Mutating an antibody Fv against a bacterial dehydratase

A glutamate flanked by an arginine and a lysine marked this site on a dehydratase from Gammaproteobacteria. It lay in a loop, surrounded by heavy-chain residues of the starting antibody Fv. All structures and binding effects here were computed, and none was checked by experiment.

Target: MKKNITELSVGDELGISPWFRVDQERIDAFADVTGDHQWIHVDRIRASQESPFGTTIAHGFLTTTLMPSMFYDMIDIDSETMTLLNYGTDKIRFLEPVRSGDEIRYKIKVEDRQQKASGTLFSFGCEVEIHGREKPAMVAIFLMLLV

Starting Fv: VH: EVQLVQSGAEVKKPGASVKVSCKASGYTFTDYYMYWVRQAPGQGLEWIGEIDPKNGETNFNEKFKSRATLTVDTSTSTAYLELSSLRSEDTAVYYCARYFGTSYWGQGTLVTVSS VL: DIQMTQSPSSLSASVGDRVTITCKASQNIGIYLAWFQQKPGKAPKGLIYSADFLVSGVPSRFSGSGSGTDFTLTISSLQPEDFATYYCQQDLQIPYTFGQGTKVEIK

This is the structural model for those sequences.
């Protein structure tokens, strides 16, 4: 059962998303949208021959930008009376590459909650797991402002 | 609590085979690879291979590929290493682990190969 | 195979000392380097992965640095529980390979 955003306390674990497969089509679309066509992401033949990973890998920021859709599946918010705005990040570390065809999932918890004149500022800890691997793909803090 | 519990010590003759079990509990067995390493007495660590319990896919250190078999039984959350054509230099403690960089290791299984 | 060479093979130190252990890879491994601690009769315990990322629960006196071929584990102020053997390991490509170990002993 989703928690309402107004009921969140520091230390609350929002949950773990379903496994999500990151395929080459999605990586290519992200490359097109951002203009980042580095060969390690989009050149399957060269990656199979020259990459130490043996295949193409997702952009680190593709993993980052998937977080909101996973987050909104874990939380309930009254969009008629409230808006949750991206405020920033404190840190993002990319630790294990997400290979084309890997499955990833998002673990999210409340790290901090701060009342400001402009609204409630939440810090959400996010750890992205890759199926089979203990090392996370990403560890990050997302800052969101509830107005 | 995550636990990996291995089968007991084994004594084998050269040319025999050994099968070491690793029973997992406290987590979803099919979510994580299982790794196998060994450590000969007074020596460092040597990676043997890994298995994905979800589909049974394996990767091996080429040194062991012809003699090692990795399997899983998902109904009992148990991984197995079988090493055949044993030699005296195969004497070692054999470990299972979810990843080398954590405390999720089995307690080790001593396999002694002597004539 | 990628060879991992540690220096020194052993060292003696006192509680409170700053200890530095180095690890050299035979080829560029990027940041794909982990550090482990092992005490006699025990399984290894992870300290650091991805060259400088501390495993959860590991004390902050442990730190890692380096990339490419040259890596360092530092213990800023050695504690009694830190007397152990330390290993580096590359996880860029199979076979995953380990350094020969560095034994840290009490002086």
């Amino acid at each position: 059962m989703k928690k309402n955003i107004t009921e969140l306390s520091v230390g609350d674990e929002l949950g773990i998303s379903p496994w999500f497969r990151v395929d080459q089509e999605r990586i290519d679309a992200f490359a097109d949208v951002t203009g980042d066509h580095q060969w390690i992401h989009v050149d399957r033949i060269r990656a199979s021959q020259e990459s130490p990973f043996g295949t193409t890998i997702a952009h680190g920021f593709l993993t980052t930008t998937l977080m909101p859709s996973m987050f909104y599946d874990m939380i309930d918010i009254d969009s008629e009376t409230m808006t949750l705005l991206n405020y920033g990040t404190d840190k993002i570390r990319f630790l294990e590459p997400v290979r084309s065809g890997d499955e990833i999932r998002y673990k999210i918890k409340v790290e901090d909650r701060q009342q400001k004149a402009s609204g409630t500022l939440f810090s959400f800890g996010c750890e992205v797991e890759i199926h089979g691997r203990e090392k996370p793909a990403m560890v990050a803090i997302f800052l969101m402002l509830l107005v | 609590e995550v636990q990996l519990v291995q089968s007991g010590a084994e004594v084998k003759k050269p040319g025999a085979s050994v099968k070491v079990s690793c029973k997992a509990s406290g987590y979803t067995f099919t979510d994580y690879y299982m790794y196998w390493v060994r450590q000969a007495p007074g020596q460092g660590l040597e990676w043997i291979g890994e298995i994905d319990p979800k589909n049974g896919e394996t990767n091996f250190n080429e040194k062991f590929k012809s003699r090692a078999t990795l399997t899983v039984d998902t109904s009992t959350s148990t991984a197995y290493l079988e090493l055949s054509s044993l030699r005296s230099e195969d004497t070692a403690v054999y470990y299972c682990a979810r990843y080398f960089g954590t405390s999720y290791w089995g307690q080790g299984t001593l396999v002694t190969v002597s004539s | 195979d990628i060879q991992m060479t540690q220096s020194p093979s052993s060292l003696s130190a006192s509680v409170g000392d700053r200890v530095t252990i180095t690890c050299k890879a035979s080829q560029n491994i990027g940041i794909y380097l982990a550090w482990f601690q092992q005490k006699p009769g025990k399984a290894p315990k992870g300290l650091i992965y991805s060259a400088d990322f501390l495993v959860s629960g590991v004390p902050s006196r442990f730190s890692g640095s380096g990339s490419g071929t040259d890596f360092t584990l530092t213990i800023s102020s050695l504690q009694p529980e830190d007397f152990a053997t330390y290993y580096c390991q590359q996880d860029l490509q199979i076979p995953y390979t380990f350094g020969q170990g560095t034994k840290v002993e009490i002086k």

H: and L: mark the antibody's heavy and light chains, each numbered sequentially, and unprefixed residues belong to the target. Each round mutated the baseline, the best design up to that point.

1. Framework mutation L:Y49H, with L:D91N in CDR-L3, sharply decreased predicted affinity. L:Y49 had rested against K135 and P136, while L:D91 formed a salt bridge with K135. Shrinking the ring and removing the charge may have loosened the hold on this lysine, but the variant gave no reliable pose to inspect.

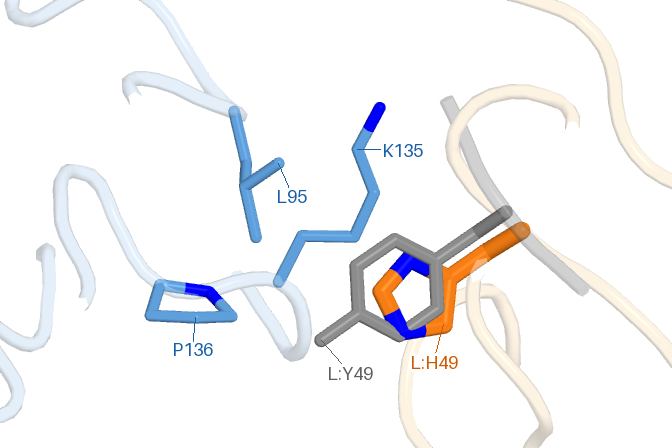
L:Y49H near L95, K135 and P136, with the old side chain gray, the new one orange and target residues blue. Here and below, any dashes link polar atoms that lie close in one sampled model; the text counts only contacts that most of the models share.

2. L:F53Y in CDR-L2 and L:I94K in CDR-L3 left predicted affinity essentially unchanged, and neither was kept. Tyrosine covered the hydrophobic L95 and V139 as phenylalanine had, suggesting that the shared ring was what mattered. L:94 made no lasting contact in either form.

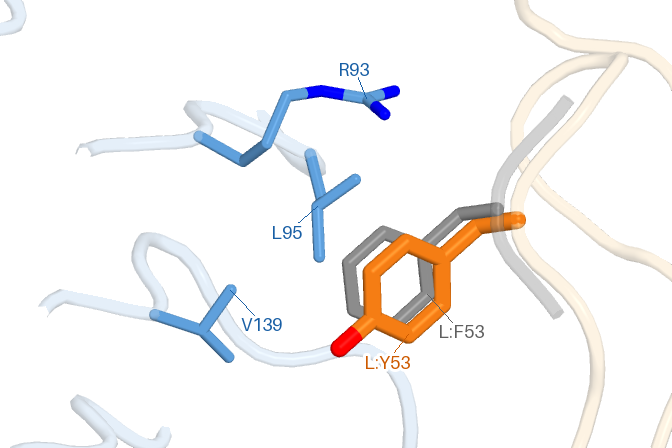
L:F53Y beside R93, L95 and V139.

3. H:D31N in CDR-H1, with H:R98V and H:Y99T in CDR-H3, underperformed badly in silico. The mutations removed the charges pairing H:D31 with R105 and H:R98 with E134, along with the ring lying against E134 and K135. No dependable pose emerged, and the losses could not be separated.

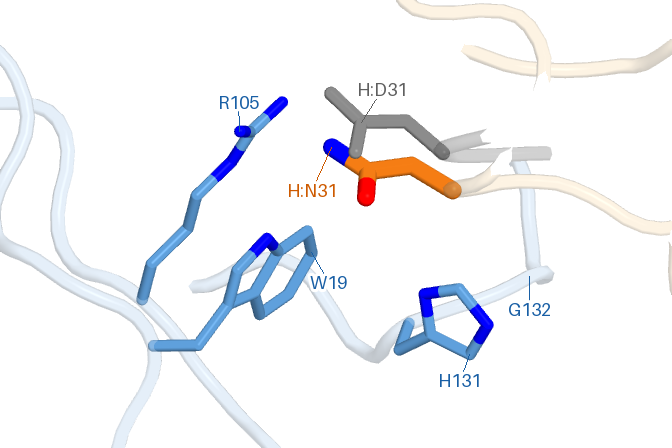
H:D31N overlaid on the earlier pose, near W19, R105, H131 and G132.

4. H:K54R in CDR-H2 and H:Y99G together were predicted to boost binding, and both entered the baseline. Arginine retained lysine's salt bridge to E103 and packing on H131, while glycine only grazed the target. H:T30 gained a backbone hydrogen bond to H131 as H:D52 lost its own bond there, and H:Y32 reached E129 and R133. Removing bulk perhaps let the neighboring loops settle differently.

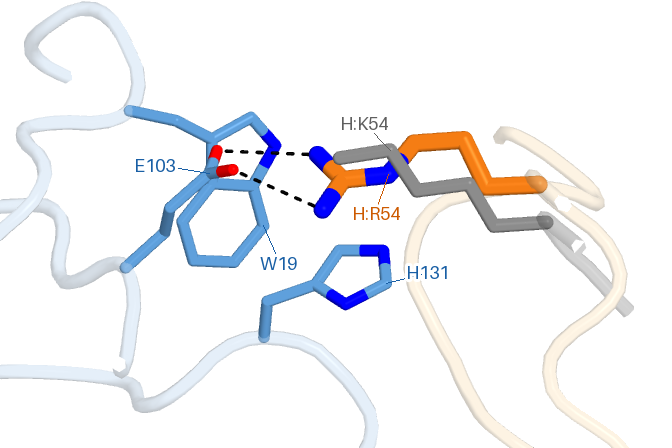
H:K54R with W19, E103 and H131.

5. Predicted affinity decreased steeply with H:D52S in CDR-H2 and L:D91N. H:D52 had only brushed H131, and serine made no steady contact. L:N91 reduced the K135 salt bridge to a hydrogen bond, and H:Y32 lost its bond to E129. A neutral amide was plausibly a weaker partner for lysine than a carboxylate.

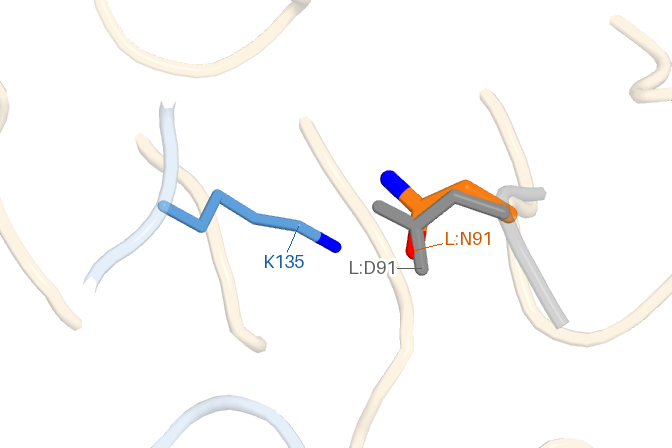
L:D91N next to K135.

6. Pairing L:S50G in CDR-L2 with L:D91N was predicted to diminish binding greatly. Glycine lacked the hydroxyl of L:S50, which had hydrogen-bonded to the L95 backbone, and no trustworthy pose was found. L:D91N had now accompanied large losses with different partners, implicating the charge at L:91 without isolating it.

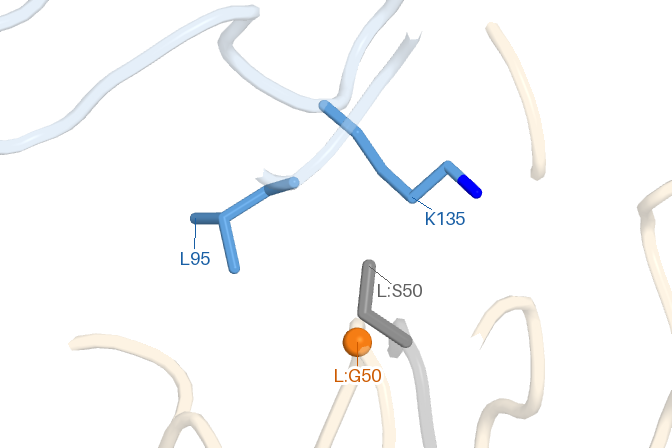
L:S50G near L95 and K135.

7. The variant carrying H:R54Y and, in CDR-L3, L:L92I underperformed in silico. Isoleucine preserved the packing on P52 and F53. Tyrosine still touched H131 but could not form a salt bridge with E103, the likelier cost. The hydrogen bond to H131 also passed from H:T30 back to H:D52.

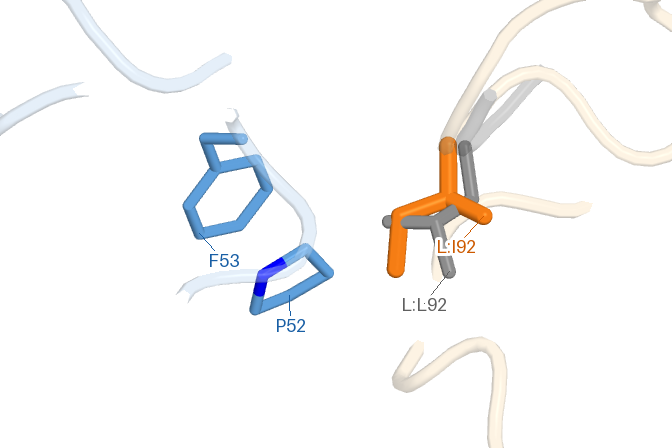
L:L92I against P52 and F53.

8. With H:M34I in CDR-H1, L:G30I in CDR-L1 and L:I94R, predicted affinity increased, and all were carried forward. Only L:I30 made steady contact, laying a hydrophobic side chain on P52 and F53 where glycine had offered none. That burial could explain the gain, although indirect effects of the other mutations remained possible.

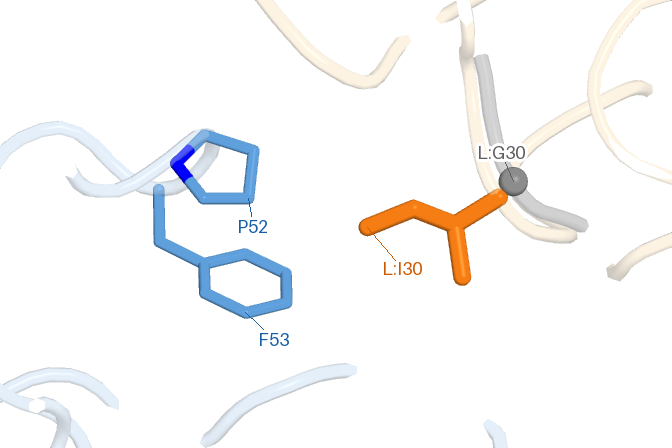
L:G30I beside P52 and F53.

9. H:G99T plus L:Y32R in CDR-L1 underperformed by a wide margin in silico. Threonine added packing on E134, but L:Y32 surrendered its ring contacts with F53 and P97. The arginine found E96 while also approaching R99, R133 and K135, so repulsion and lost packing may have outweighed the new salt bridge.

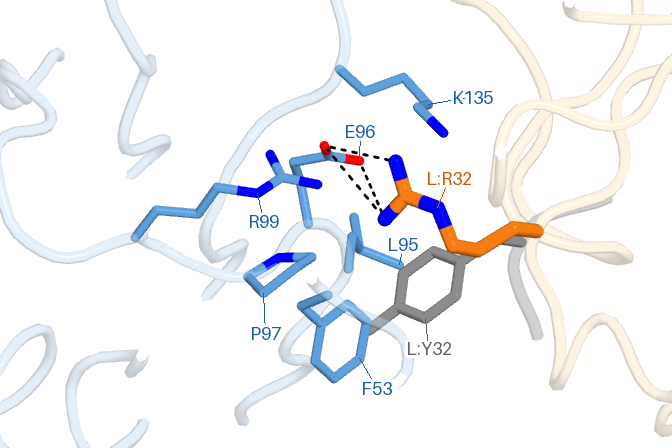
L:Y32R among F53, L95, E96, P97, R99 and K135.

10. H:D31P combined with H:G99T was predicted to diminish binding severely. Proline kept the backbone hydrogen bond to G132 but lost aspartate's salt bridge to R105, as well as its packing and hydrogen bond with W19. Backbone pairing alone seemed insufficient, though threonine, again against E134, may have shared the blame.

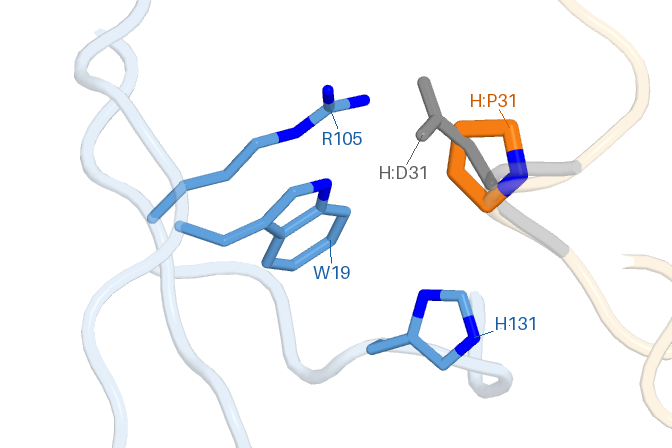
H:D31P near W19, R105 and H131.

11. A large decrease in predicted affinity followed H:Y104H in CDR-H3 and L:F53D. Histidine traded packing on E134 for a hydrogen bond, and aspartate left L95 and V139 for a salt bridge with R93. Nearby, L:S50 lost its bond to L95 and L:Y49 its contact with P136. Given the tolerance for tyrosine in round 2, this patch appeared to prefer a ring to a charge.

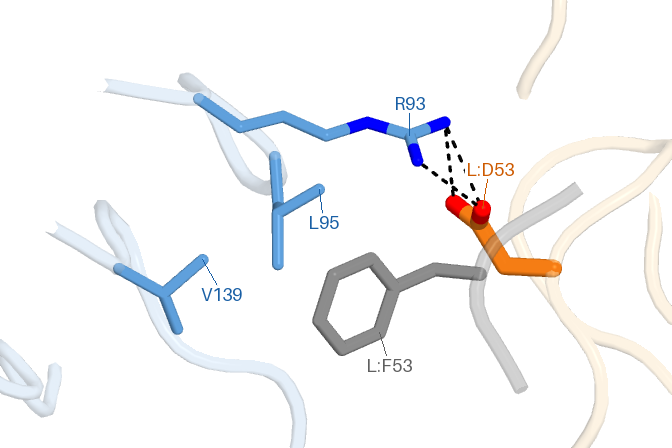
L:F53D with R93, L95 and V139.

12. Together, H:D52E and H:R54P underperformed the baseline in silico. The longer acid still scarcely reached H131. Proline packed on H131 but gave up the E103 salt bridge, echoing round 7, and may also have constrained CDR-H2.

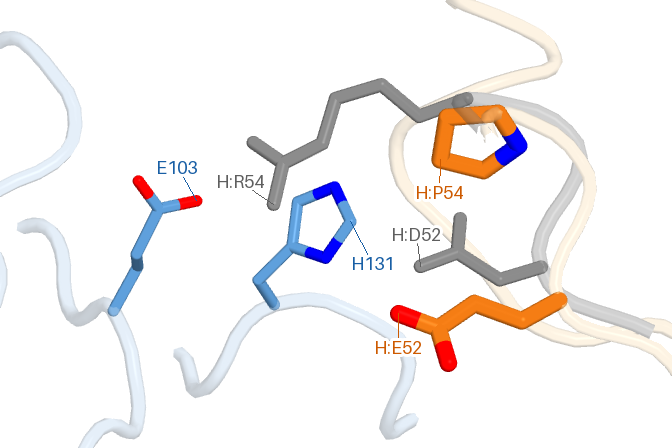
H:R54P and H:D52E near E103 and H131.

13. H:D31R, L:Y32K and the CDR-L2 mutation L:D52E decreased predicted affinity. The Fv adopted a different pose, with H:R31 bonded backbone to backbone with I16 and L:K32 against E127 and V139. L:E52 lacked the salt bridge that aspartate had made with R93. Reversing the charge facing R105 might have disfavored the old arrangement.

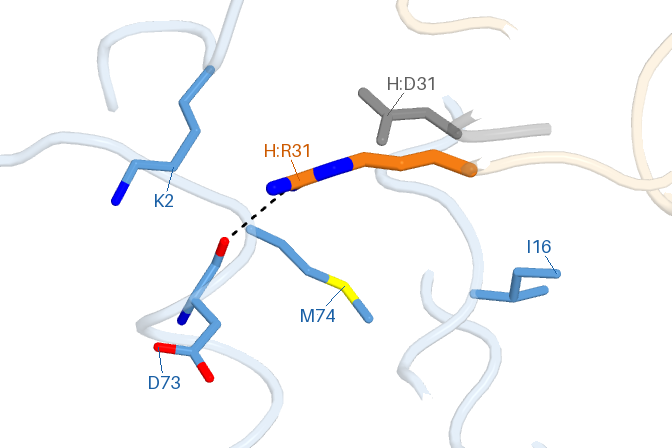
H:D31R, with the old binder overlaid on the new pose, near K2, I16, D73 and M74.

14. The reversion H:R54K, made alongside L:Y32V, was predicted to diminish binding. Lysine maintained the E103 and H131 contacts, although H:D52 again replaced H:T30 in bonding to H131. Valine lost F53 and P97 and merely skimmed K135. The missing ring offered the simpler explanation, consistent with rounds 9 and 13.

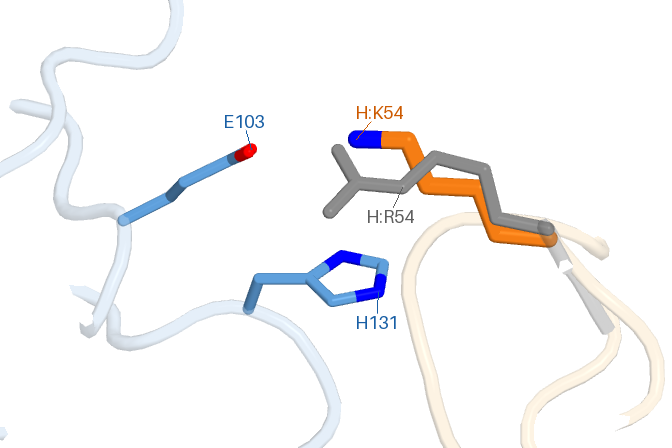
H:R54K beside E103 and H131.

15. Predicted affinity decreased when H:G99K and H:Y104W were introduced. Lysine packed on E134 and hydrogen-bonded to its backbone, while tryptophan packed on E134 as tyrosine had. These contacts did not explain the loss, though every round that restored a side chain at H:99 had fared worse.

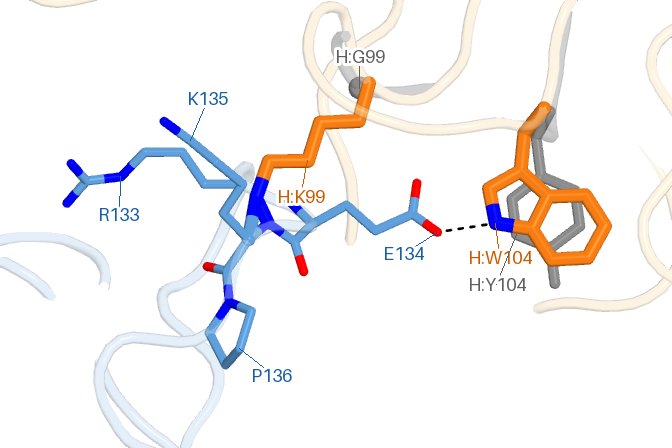
H:G99K and H:Y104W along R133, E134, K135 and P136.

16. H:Y33N in CDR-H1, with H:F100D and H:S103Y in CDR-H3, outperformed the baseline in silico, and all were adopted. H:N33 preserved the packing and backbone bond with G132. H:F100 and H:S103 had made no steady contact, whereas H:D100 formed a salt bridge with K135 and hydrogen-bonded to the E134 and K135 backbone, and H:Y103 packed on E134. A carboxylate suited both the lysine and the backbone amides, making it a plausible but unproven source of the gain.

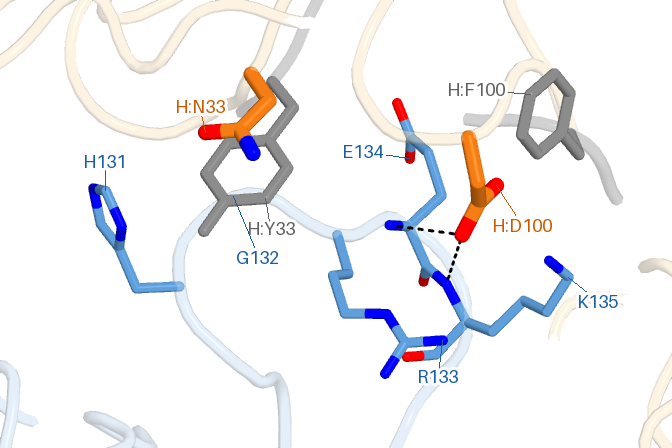
H:F100D and H:Y33N along H131, G132, R133, E134 and K135.

17. L:S50K and L:L92R were predicted to diminish binding drastically. L:S50 had fitted against L95, and L:L92 had packed on P52 and F53 while bonding to R99 through its backbone. Long cationic side chains probably suited neither these nonpolar surfaces nor their basic neighbors, but the pose was too uncertain to tell.

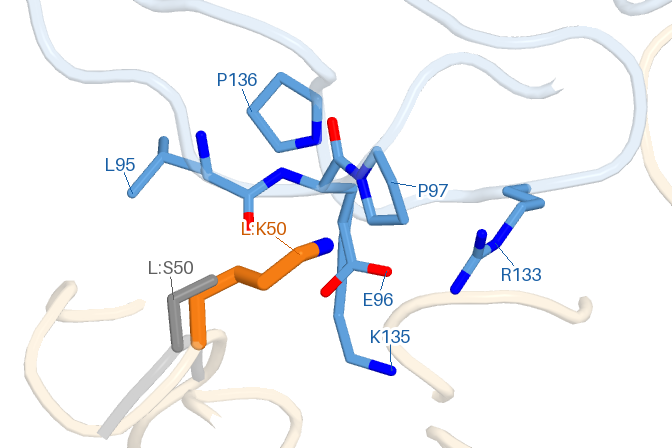
L:S50K overlaid on the earlier pose, near L95, E96, P97, R133, K135 and P136.

The round 16 design was the best overall, far outperforming the start in silico with a confidently modeled interface. It carried H:Y33N, H:M34I, H:K54R, H:Y99G, H:F100D, H:S103Y, L:G30I and L:I94R.

Final Fv: VH: EVQLVQSGAEVKKPGASVKVSCKASGYTFTDYNIYWVRQAPGQGLEWIGEIDPRNGETNFNEKFKSRATLTVDTSTSTAYLELSSLRSEDTAVYYCARGDGTYYWGQGTLVTVSS VL: DIQMTQSPSSLSASVGDRVTITCKASQNIIIYLAWFQQKPGKAPKGLIYSADFLVSGVPSRFSGSGSGTDFTLTISSLQPEDFATYYCQQDLQRPYTFGQGTKVEIK

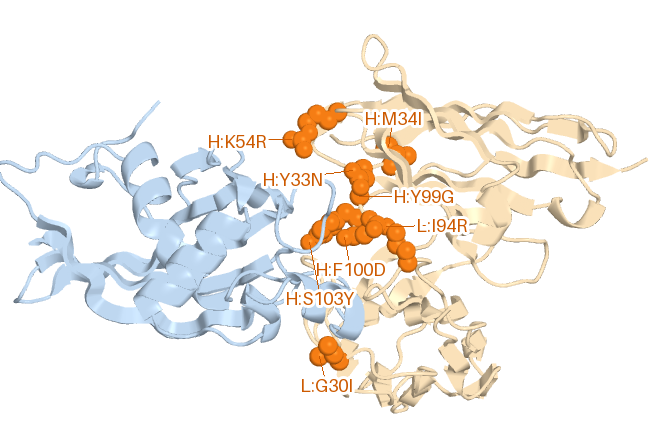
The final complex, with the target pale blue, the binder pale orange and side chains that differ from the start as orange spheres.

Although mutations were always tested in groups, the predictions favored matched charges around the loop from H131 to P136: aspartates at L:91 and H:100 for K135, aspartate at H:31 for R105, and arginines at H:98 for E134 and H:54 for E103. Within CDR-H3, they favored glycine at H:99 and tyrosine at H:103.

On the light chain, they favored nonpolar cover: isoleucine at L:30 and leucine at L:92 on P52 and F53, tyrosine at L:32 on F53 and P97, and phenylalanine or tyrosine at L:53 on L95 and V139. L:Y49, L:S50 and L:D52 completed that side, meeting P136, L95 and R93 respectively. The changes to avoid, by these predictions, were removing the paired charges, adding bulk at H:99, placing new positive charges near the target's basic residues, and trading aromatic packing for a salt bridge.